Changing an antibody Fv against an HPt domain-containing protein

The binder covers a helical surface on the HPt domain-containing protein of Thiothrix lacustris. Nonpolar side chains on this surface lie among charged and polar ones, including glutamates, arginines and a lysine.

Target sequence: MSNKMFAAMGAVAMQIGEKETIELFQFALPIVIERQHALEQHLRAKEWAEFKQFAHKSIGSVRIYGSERLEVLLRQAHDIDNDGVDLLAYQQELSKEFEAVIDGIREWLAAH

Starting Fv, VH and VL: VH: QVQLKQSDAELVKPGASVKISCKASGYILTNSSLHWVKQKPEQGLDWIGYIYFYDGKTKYNEKFKDKVTLTADKSSSTASMHLNSLTSEDSAVYFCKRDDEPFFYWGQGTTLTVSS VL: DILMTQSHKFMSTSVGDRVSITCKASQDIIILVAWYQQKPGRSPKVLIYSADFRDTGVPDRFTGSGSGTDFTLTISNVQSEDLTDYFCQQLLIPQWTFGVGTKLELK

Folding the sequences together gives this model.
């Protein structure tokens, strides 16, 4: 878990309380996992309209976890079908950042 | 694209029970939850509860815990809300919605009228 | 429960005007709020989520702002089709409560 994600999750807990943060993250975790799977499925199938829409909707849902790189990747979905996009590199980085967020949520929950 | 189709409007007598269904289509439902919301005429929306399709786990608003039972059938991609011991206070439009943050997909609503 | 308060049940405006609809949470919800539009006989449609993030296909004249407890939906250059109901909802924890709504009417 990156220092920024850890700080962001700690800031949520300081702002709304530890108990409330536990409830929020427990509810959110399966949603974030489903979000990653749906995005990767659309990307693999080159369903660009669906991918762009789902990526756009995902930006709001991940902002509180402090992954600036994931937000950048989700915003770059607007241009996913442009010439010169390295789809393999993009897919690998997207998966890595989603897994980092998911693991960060799990680590935070395990520590609290 | 996700679509949620709800069962038709119901007119029922006080004391009866009713089942309102919501069929999901348009994508693979693996880790999906389905939420239910009550709306009385010219009033706000009340969250009733949710159910996960994959294991049937539920969570209820305490206000509705004794009124409502949620079930789901993965094979037909259909969730159902059972309301018991109906009174006029249960007359409302009931929506199912997919809680794939942030709640982008709503069913068309099912109007329930409880009248003697 | 987190109470979501929309202070005006009705607001009057004219086509072309700028109007702001407010929502106040009874506790800090960070940015975890959504705004919905609902036309008579229809299901709600999300406009804004995460306080200021506009959903796909929502016109630019709809903007959201705020954090913590005070949130605002602003409609610039109001159109006749905008004269309908608007709800806020907190997305922090169950029970995901809604505001009672604000009906936007022609002045």
């Amino acid at each position: 878990m990156s220092n920024k994600m850890f700080a962001a999750m700690g800031a949520v807990a300081m702002q709304i309380g530890e108990k409330e943060t536990i409830e929020l993250f427990q509810f959110a975790l399966p949603i974030v996992i489903e979000r990653q799977h749906a995005l990767e499925q659309h990307l693999r199938a080159k369903e660009w309209a669906e991918f762009k829409q789902f990526a756009h909707k995902s930006i709001g849902s991940v902002r509180i976890y402090g992954s600036e790189r994931l937000e950048v990747l989700l915003r770059q979905a607007h241009d996913i079908d442009n010439d010169g996009v390295d789809l393999l590199a993009y897919q690998q980085e997207l998966s890595k950042e989603f897994e980092a967020v998911i693991d960060g949520i799990r680590e935070w929950l395990a520590a609290h | 694209q996700v679509q949620l189709k709800q069962s038709d409007a119901e007119l029922v007598k006080p004391g009866a029970s009713v089942k309102i269904s919501c069929k999901a289509s348009g994508y693979i439902l693996t880790n999906s939850s389905l939420h239910w919301v009550k709306q009385k005429p010219e009033q706000g929306l009340d969250w009733i509860g949710y159910i996960y399709f994959y294991d049937g786990k539920t969570k209820y608003n305490e206000k509705f815990k004794d009124k409502v039972t949620l079930t789901a059938d993965k094979s037909s991609s259909t969730a159902s809300m059972h309301l018991n011991s109906l009174t006029s206070e249960d007359s409302a439009v009931y929506f199912c919605k997919r809680d794939d943050e942030p709640f982008f997909y709503w069913g068309q609503g099912t109007t329930l009228t409880v009248s003697s | 429960d987190i109470l979501m308060t929309q202070s005006h049940k009705f607001m009057s405006t004219s086509v072309g005007d700028r109007v702001s609809i407010t929502c106040k949470a009874s506790q800090d919800i960070i940015i975890l709020v959504a705004w919905y539009q609902q036309k008579p006989g229809r299901s709600p449609k999300v406009l804004i989520y995460s306080a200021d993030f506009r959903d796909t296909g929502v016109p630019d004249r709809f903007t959201g702002s705020g954090s913590g407890t005070d949130f605002t939906l602003t409609i610039s250059n109001v159109q006749s089709e905008d004269l309908t109901d608007y709800f806020c909802q907190q997305l922090l924890i169950p029970q995901w409560t809604f505001g009672v709504g604000t009906k936007l009417e022609l002045k």

Binder residues are labelled VH or VL, and residues without a chain label belong to the target. Numbering runs sequentially along each chain and follows no antibody scheme. All structures and outcomes here are a model's predictions, and none is a measurement. Each candidate is built on the baseline, the best design so far, and compared with it.

The first candidate is VH R98K + VL D52Y + VL L92E. VH Arg98 has no stable contact with the target, VL Asp52 forms a salt bridge with Arg63, and VL Leu92 rests against Ile16. Carrying these changes, the binder is predicted to bind far worse than the baseline. The model cannot place it reliably, so its contacts are unknown. Losing a salt bridge and putting a charge beside Ile16 are both plausible costs. The starting design stays.

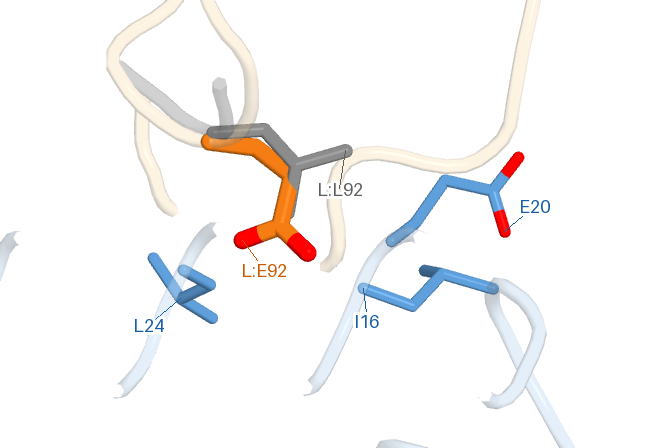
VL L92E laid onto the earlier design's pose, with the old side chain gray, the new one orange, and target Ile16, Glu20 and Leu24 blue. In every panel, a dashed line is a polar contact in that particular model; the discussion ignores those that don't recur across predictions.

Next comes VH I28E + VL F53E + VL L91W. VL Phe53 lies against His56 and Ile59, VL Leu91 grazes Leu24, and VH Ile28 has no regular partner. Given these changes, the model expects essentially unaltered binding, and the baseline stands. VL Glu53 forms salt bridges with Arg63 and Arg75, VH Glu28 meets Glu34, and VL Trp91 makes no lasting contact. VL Ser50 loses its hydrogen bond to the Gly60 backbone. The gains and losses may cancel.

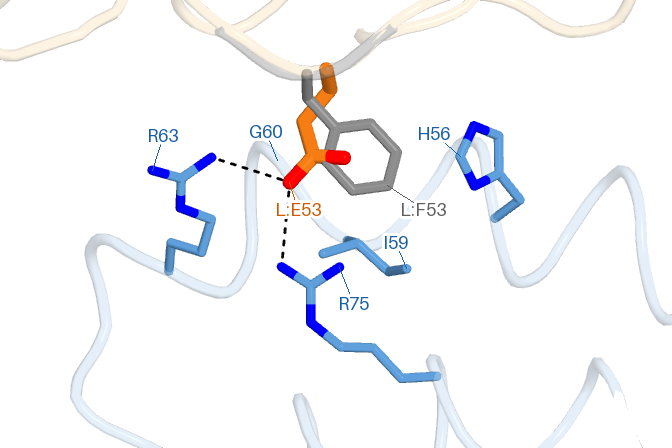
VL F53E with target His56, Ile59, Arg63 and Arg75.

VH P102S replaces a CDR-H3 proline that only brushes Arg35 and Lys57. Once it is in the sequence, predicted affinity is higher, and this candidate becomes the baseline. VH Ser102 hydrogen bonds to Arg35, Ser61 and the backbone of Lys57, and also sits against that lysine. A small hydroxyl side chain probably suits this spot because it can use polar partners that proline cannot.

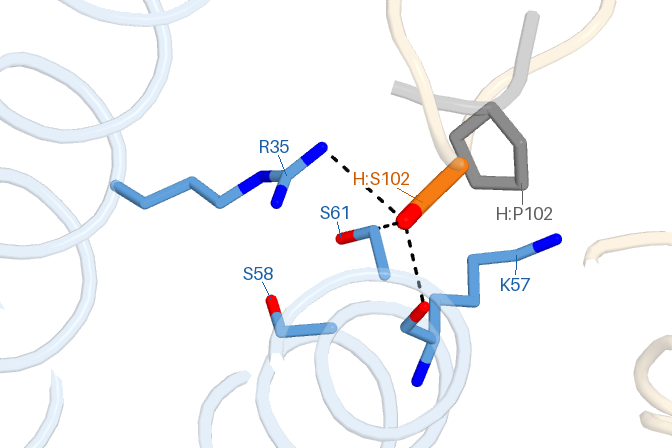
VH P102S among target Arg35, Lys57, Ser58 and Ser61.

In VH L29F + VH E101F + VL R54N, the most engaged of the old residues is VH Glu101, which now has a salt bridge to Arg35 and a hydrogen bond to Tyr65. VH Leu29 has no consistent contact, and VL Arg54 skims His56. This form of the binder is modelled to grip the target more tightly, and all three changes are kept. VH Phe101 settles against Leu24, Phe27, Ala28 and Ile31, VH Phe29 reaches Glu34, and VL Asn54 still skims His56. VH Phe103 also gains contact with Arg35, and VL Pro94 with Phe27. Covering a nonpolar patch with a ring is a likely benefit, though no change is tested alone.

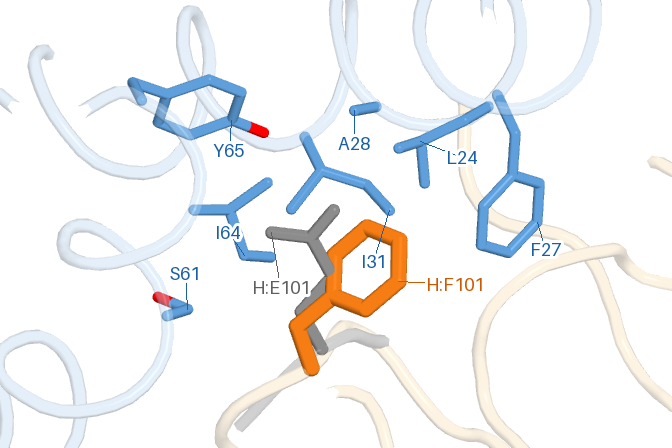
VH E101F with target Leu24, Phe27, Ala28, Ile31 and Tyr65.

VL F53L + VL L91R + VL L92R replaces residues that, in order, cover His56, Ile59 and Gly60, graze Leu24, and touch Ile16. Introducing these changes lowers the computed affinity, so they are dropped. VL Leu53 keeps only Ile59, VL Arg91 brushes Phe27, and VL Arg92 lies against Glu20. Some contacts appear elsewhere, but VH Ser102 loses its hydrogen bonds to Arg35 and Ser61, and VL Ser50 its bond to Gly60. Reduced coverage and disturbed hydrogen bonding may both contribute.

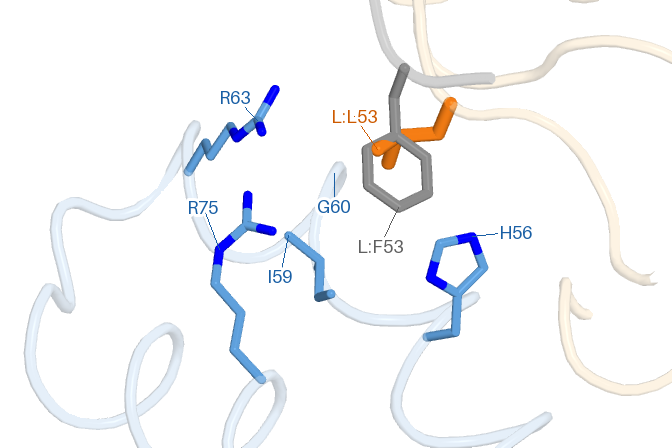
VL F53L beside target His56, Ile59 and Gly60.

Another candidate combines VH S102R + VL Q27V + VL W96F. VH Ser102 bonds to Arg35, Ser61 and the Lys57 backbone, VL Gln27 lightly touches Ile16 and Glu20, and VL Trp96 leans on Phe27. With these changes, the binder is predicted to bind much worse, and the baseline holds. No trustworthy arrangement of the complex emerges. A long, positive arginine could crowd and repel Arg35 and Lys57, but its effect cannot be separated from the others.

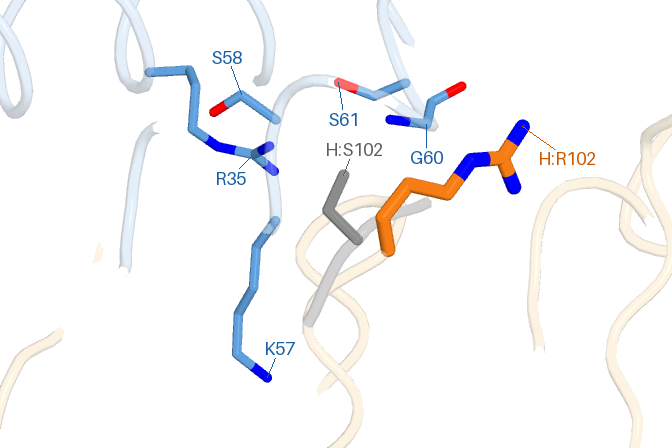
VH S102R with target Arg35, Lys57 and Ser61.

VH S33P changes a CDR-H1 serine in marginal contact with Phe27. Given this change, the model expects improved binding, and the proline joins the baseline. VH Pro33 rests against Phe27, and VL Ser50 gains a backbone hydrogen bond to Arg63. Proline probably offers the aromatic ring a better nonpolar surface, and it may also steady the loop.

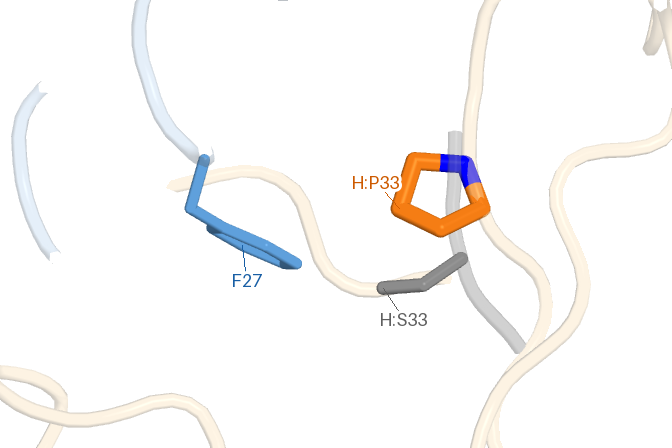
VH S33P next to target Phe27.

VL L32W replaces a leucine seated against Leu24 and Ile64. With tryptophan in the sequence, affinity is predicted to be far lower, so leucine stays. VL Trp32 keeps Ile64 but trades Leu24 for Ser61. VH Phe29 picks up contact with Glu34, while the VL Ser50 bond to Arg63 disappears. The larger ring seems to fit poorly in the space that leucine fills.

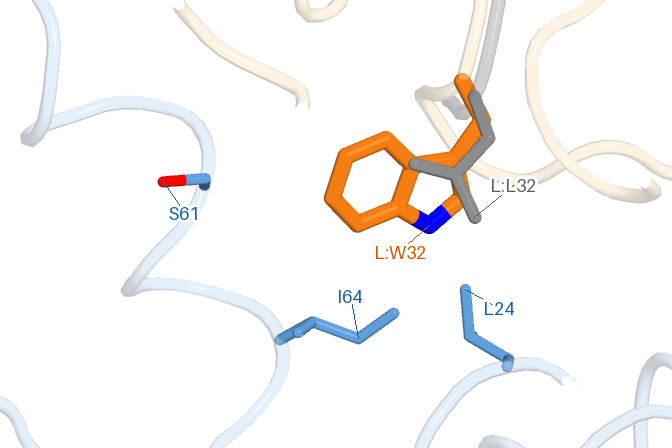
VL L32W with target Leu24, Ser61 and Ile64.

VL D28F + VL Y49R + VL D52L alters residues with polar contacts. VL Asp28 hydrogen bonds to Gln15 and touches both it and Ile16, framework VL Tyr49 bonds to the Lys57 backbone, and VL Asp52 pairs with Arg63. This form is expected to grip the target far less tightly and is set aside. VL Phe28 keeps its neighbours without the hydrogen bond, VL Arg49 retains the backbone bond and lies along Lys57, and VL Leu52 scarcely reaches Arg63. Removing both aspartates' polar contacts while adding positive charge beside a lysine could explain the drop.

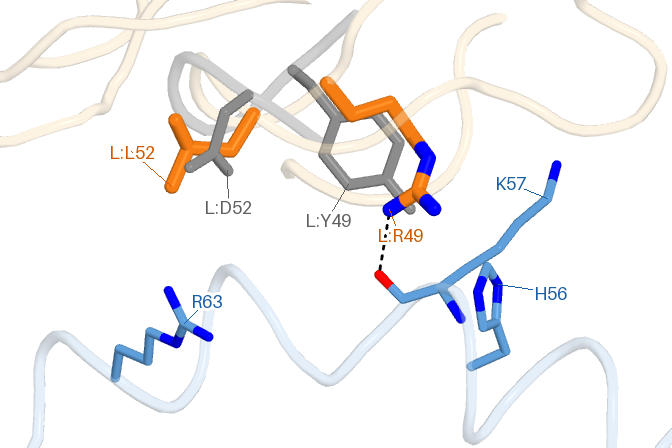
VL Y49R + VL D52L with target His56, Lys57 and Arg63.

VL D28W changes only the aspartate that bonds to Gln15 and adjoins Ile16. Introducing it sharply lowers predicted affinity, and the aspartate remains. VL Trp28 makes only glancing contact with those residues. Contacts also vanish between VL Ile30 and Gln15, VL Ser50 and Arg63, and VL Pro94 and Glu23. This site appears to prefer a small hydrogen bond acceptor to a bulky aromatic group.

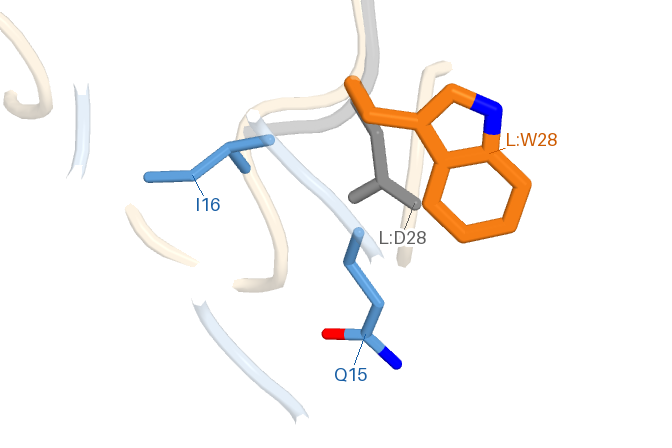
VL D28W beside target Gln15 and Ile16.

VH N31L replaces an asparagine lying against Glu34. Carrying it, the binder is predicted to bind much like the baseline, which is retained. VH Leu31 touches Pro30 and Glu34 and bonds to Glu34 through its own backbone, while VL Tyr49 gains contact with Gly60. These added contacts bring no clear benefit, and the structure does not show why.

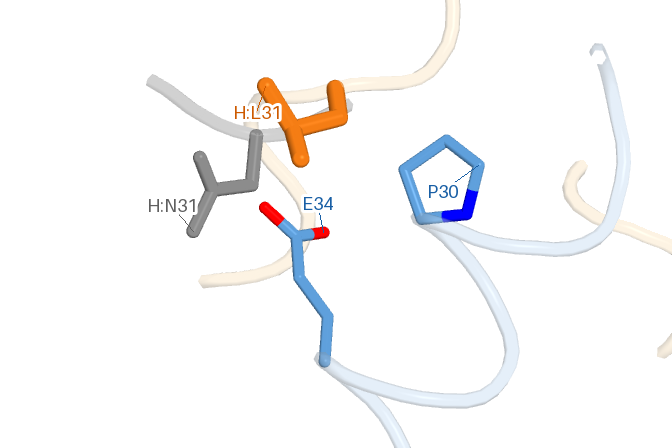
VH N31L with target Pro30 and Glu34.

VH S32Y enlarges a serine that has no persistent contact with the target. For this change, the model expects greatly diminished binding, and it is not kept. VH Tyr32 reaches Ile31, but VH Asn31 loses Glu34, VL Ile30 loses Gln15, and VL Ser50 loses its bond to Arg63. Losses on both chains suggest that making room for tyrosine shifts how the Fv sits.

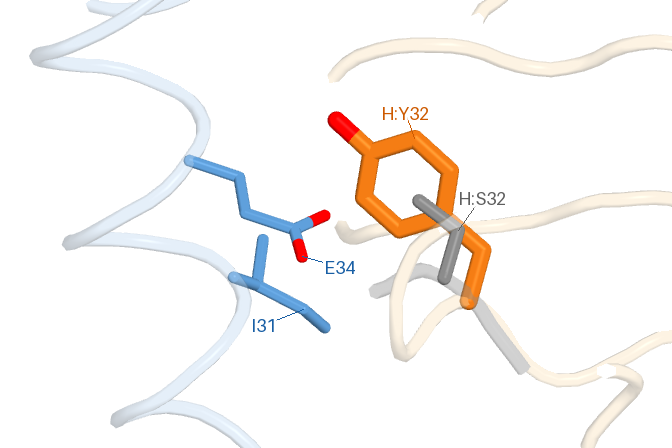
VH S32Y near target Ile31 and Glu34.

VH F101W exchanges the ring covering Leu24, Phe27, Ala28 and Ile31 for a larger one. Once it is in place, computed affinity is about unchanged, and phenylalanine stays. VH Trp101 covers the same residues, and VH Asn31 adds a hydrogen bond to the Pro30 backbone. The patch apparently accepts either ring without rewarding the extra size.

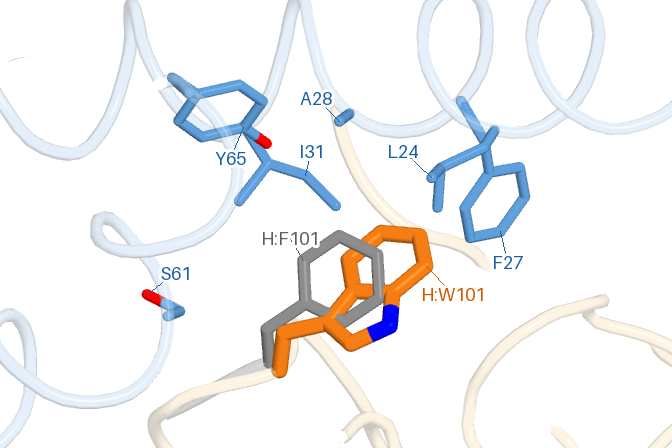
VH F101W with target Leu24, Phe27, Ala28 and Ile31.

VH S102T adds a methyl group to the serine, which in this baseline touches Lys57 and bonds to its backbone and to Ser61. The threonine form is modelled to grip less tightly, so serine is retained. VH Thr102 still touches Lys57 and bonds to Ser61, but the bond to the Lys57 backbone is gone. VL Ser50 also lets go of Arg63, and VL Pro94 of Glu23. Branching probably keeps the hydroxyl from its best orientation.

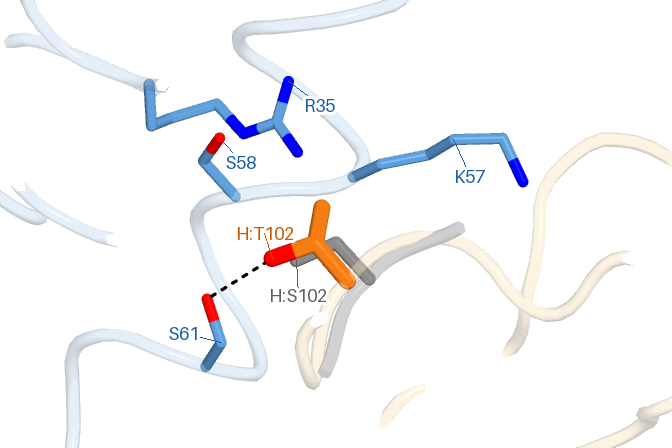
VH S102T among target Arg35, Lys57, Ser58 and Ser61.

The next candidate is VH S32T + VL I30L + VL W96F. VH Ser32 lacks a stable partner, VL Ile30 lies against Gln15 and Ile16, and VL Trp96 meets Phe27. Introducing these changes raises predicted affinity, and all three enter the baseline. VH Thr32 reaches Ile31, VL Leu30 keeps Gln15 and Ile16, and VL Phe96 no longer holds Phe27. Elsewhere, VL Gln27 bonds to Glu20 and VL Leu92 gains Leu24, while VL Pro94 leaves Glu23. Threonine may reach Ile31 without the disruption seen with tyrosine, but the credit belongs to the combination.

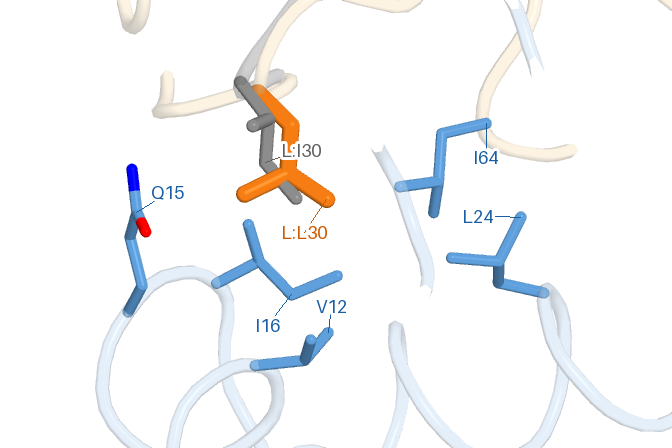
VL I30L with target Val12, Gln15 and Ile16.

VH N31L is now made on this baseline, where the asparagine touches Pro30 and Glu34 and hydrogen bonds to the latter. Carrying leucine, the binder is again predicted to bind about as well, and asparagine stays. VH Leu31 keeps both neighbours but lacks the hydrogen bond. Its nonpolar surface may make up the difference.

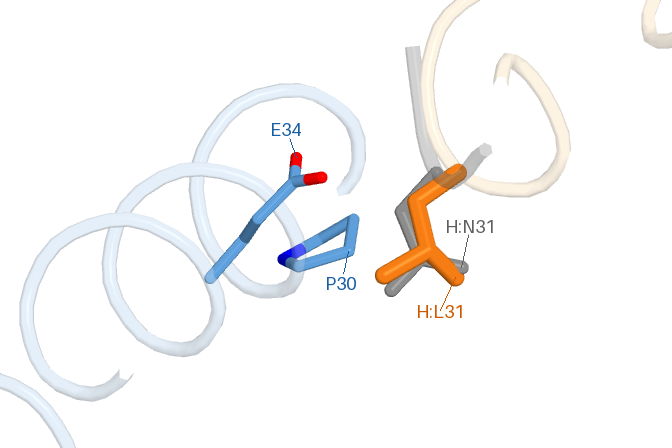
VH N31L alongside target Pro30 and Glu34.

VH D100Y replaces an aspartate that rests on Ile31 and forms a salt bridge with Arg35. Given this change, the model expects much weaker binding, and the baseline stands. VH Tyr100 lies against Phe54 instead. VH Phe101 gains Arg35 but leaves Leu24 and Phe27, VH Phe103 gains Gln53, and VH Ser102 loses its bond to Ser61. The aspartate likely helps hold CDR-H3 in position as well as matching the arginine's charge.

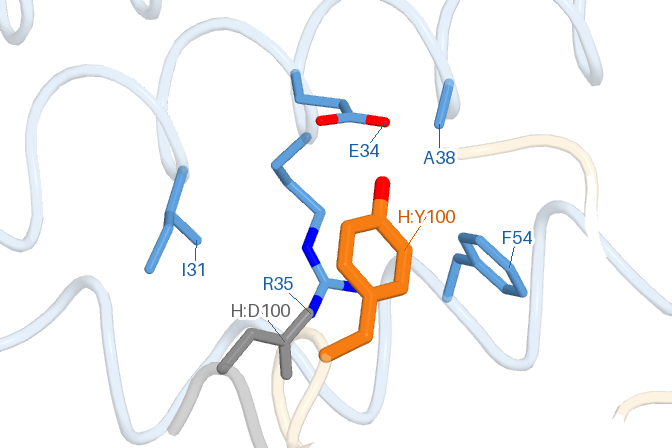
VH D100Y with target Ile31, Arg35 and Phe54.

VL F53Q puts a polar side chain in place of the ring spanning His56, Ile59 and Gly60. Once it is in the sequence, predicted affinity is lower, so phenylalanine remains. VL Gln53 only grazes His56. Some contacts form elsewhere, but the hydrogen bonds from VH Ser102 to Ser61 and from VL Gln27 to Glu20 are lost. Glutamine seems to give up the ring's coverage without the salt bridges that glutamate makes here.

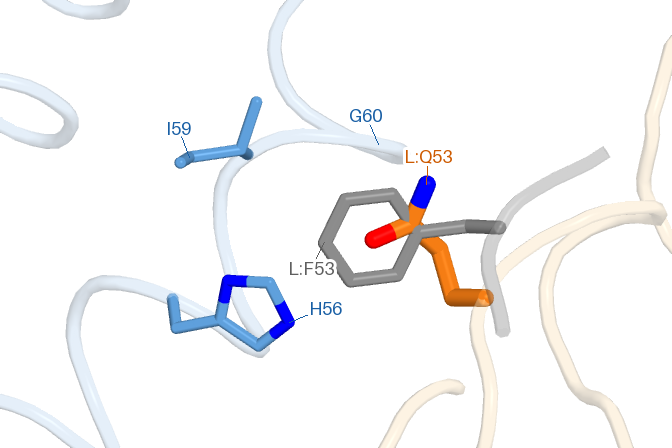
VL F53Q beside target His56, Ile59 and Gly60.

The best design overall carries VH L29F + S32T + S33P + E101F + P102S and VL I30L + R54N + W96F. It is predicted to bind far better than the starting Fv, and the model is confident in its interface.

Final sequence: VH: QVQLKQSDAELVKPGASVKISCKASGYIFTNTPLHWVKQKPEQGLDWIGYIYFYDGKTKYNEKFKDKVTLTADKSSSTASMHLNSLTSEDSAVYFCKRDDFSFFYWGQGTTLTVSS VL: DILMTQSHKFMSTSVGDRVSITCKASQDILILVAWYQQKPGRSPKVLIYSADFNDTGVPDRFTGSGSGTDFTLTISNVQSEDLTDYFCQQLLIPQFTFGVGTKLELK

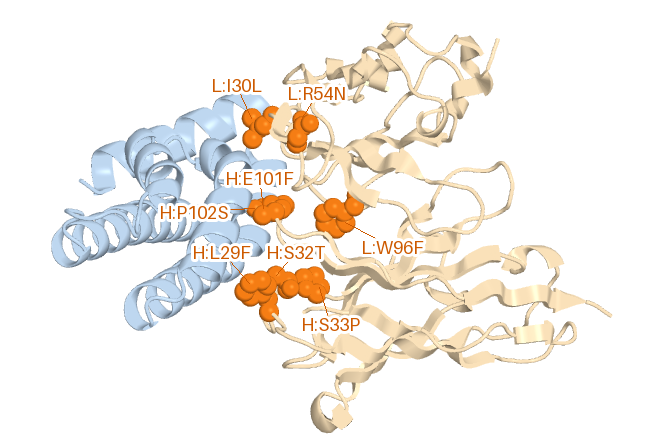
The whole final complex, with the target pale blue, the binder pale orange, and side chains that differ from the start as orange spheres.

The predictions favor a CDR-H3 that matches each part of the surface beneath it: aspartate at VH 100 for Arg35, an aromatic ring at VH 101 for Leu24, Phe27 and Ala28, and serine at VH 102 for Arg35, Ser61 and the Lys57 backbone. In CDR-H1, they favor proline at VH 33 against Phe27. Threonine at VH 32 and phenylalanine at VH 29 fit as well, though they, like the ring at VH 101, arrive only in combinations. VH 31 accepts asparagine or leucine.

On VL, the favored design has Asp28 for Gln15, leucines at 30, 32 and 92 over the target's Ile16, Leu24 and Ile64, and aspartates at 52 and 55 facing its Arg63 and Lys57. Phenylalanine suits VL 53, where glutamate may be an alternative.

The predictions disfavor bulky aromatic replacements at VH 32, VH 100, VL 28 and VL 32, glutamine at VL 53, and even one extra methyl group at VH 102. A larger side chain often finds a new contact on this target while costing established ones, so each change is best judged across the whole interface.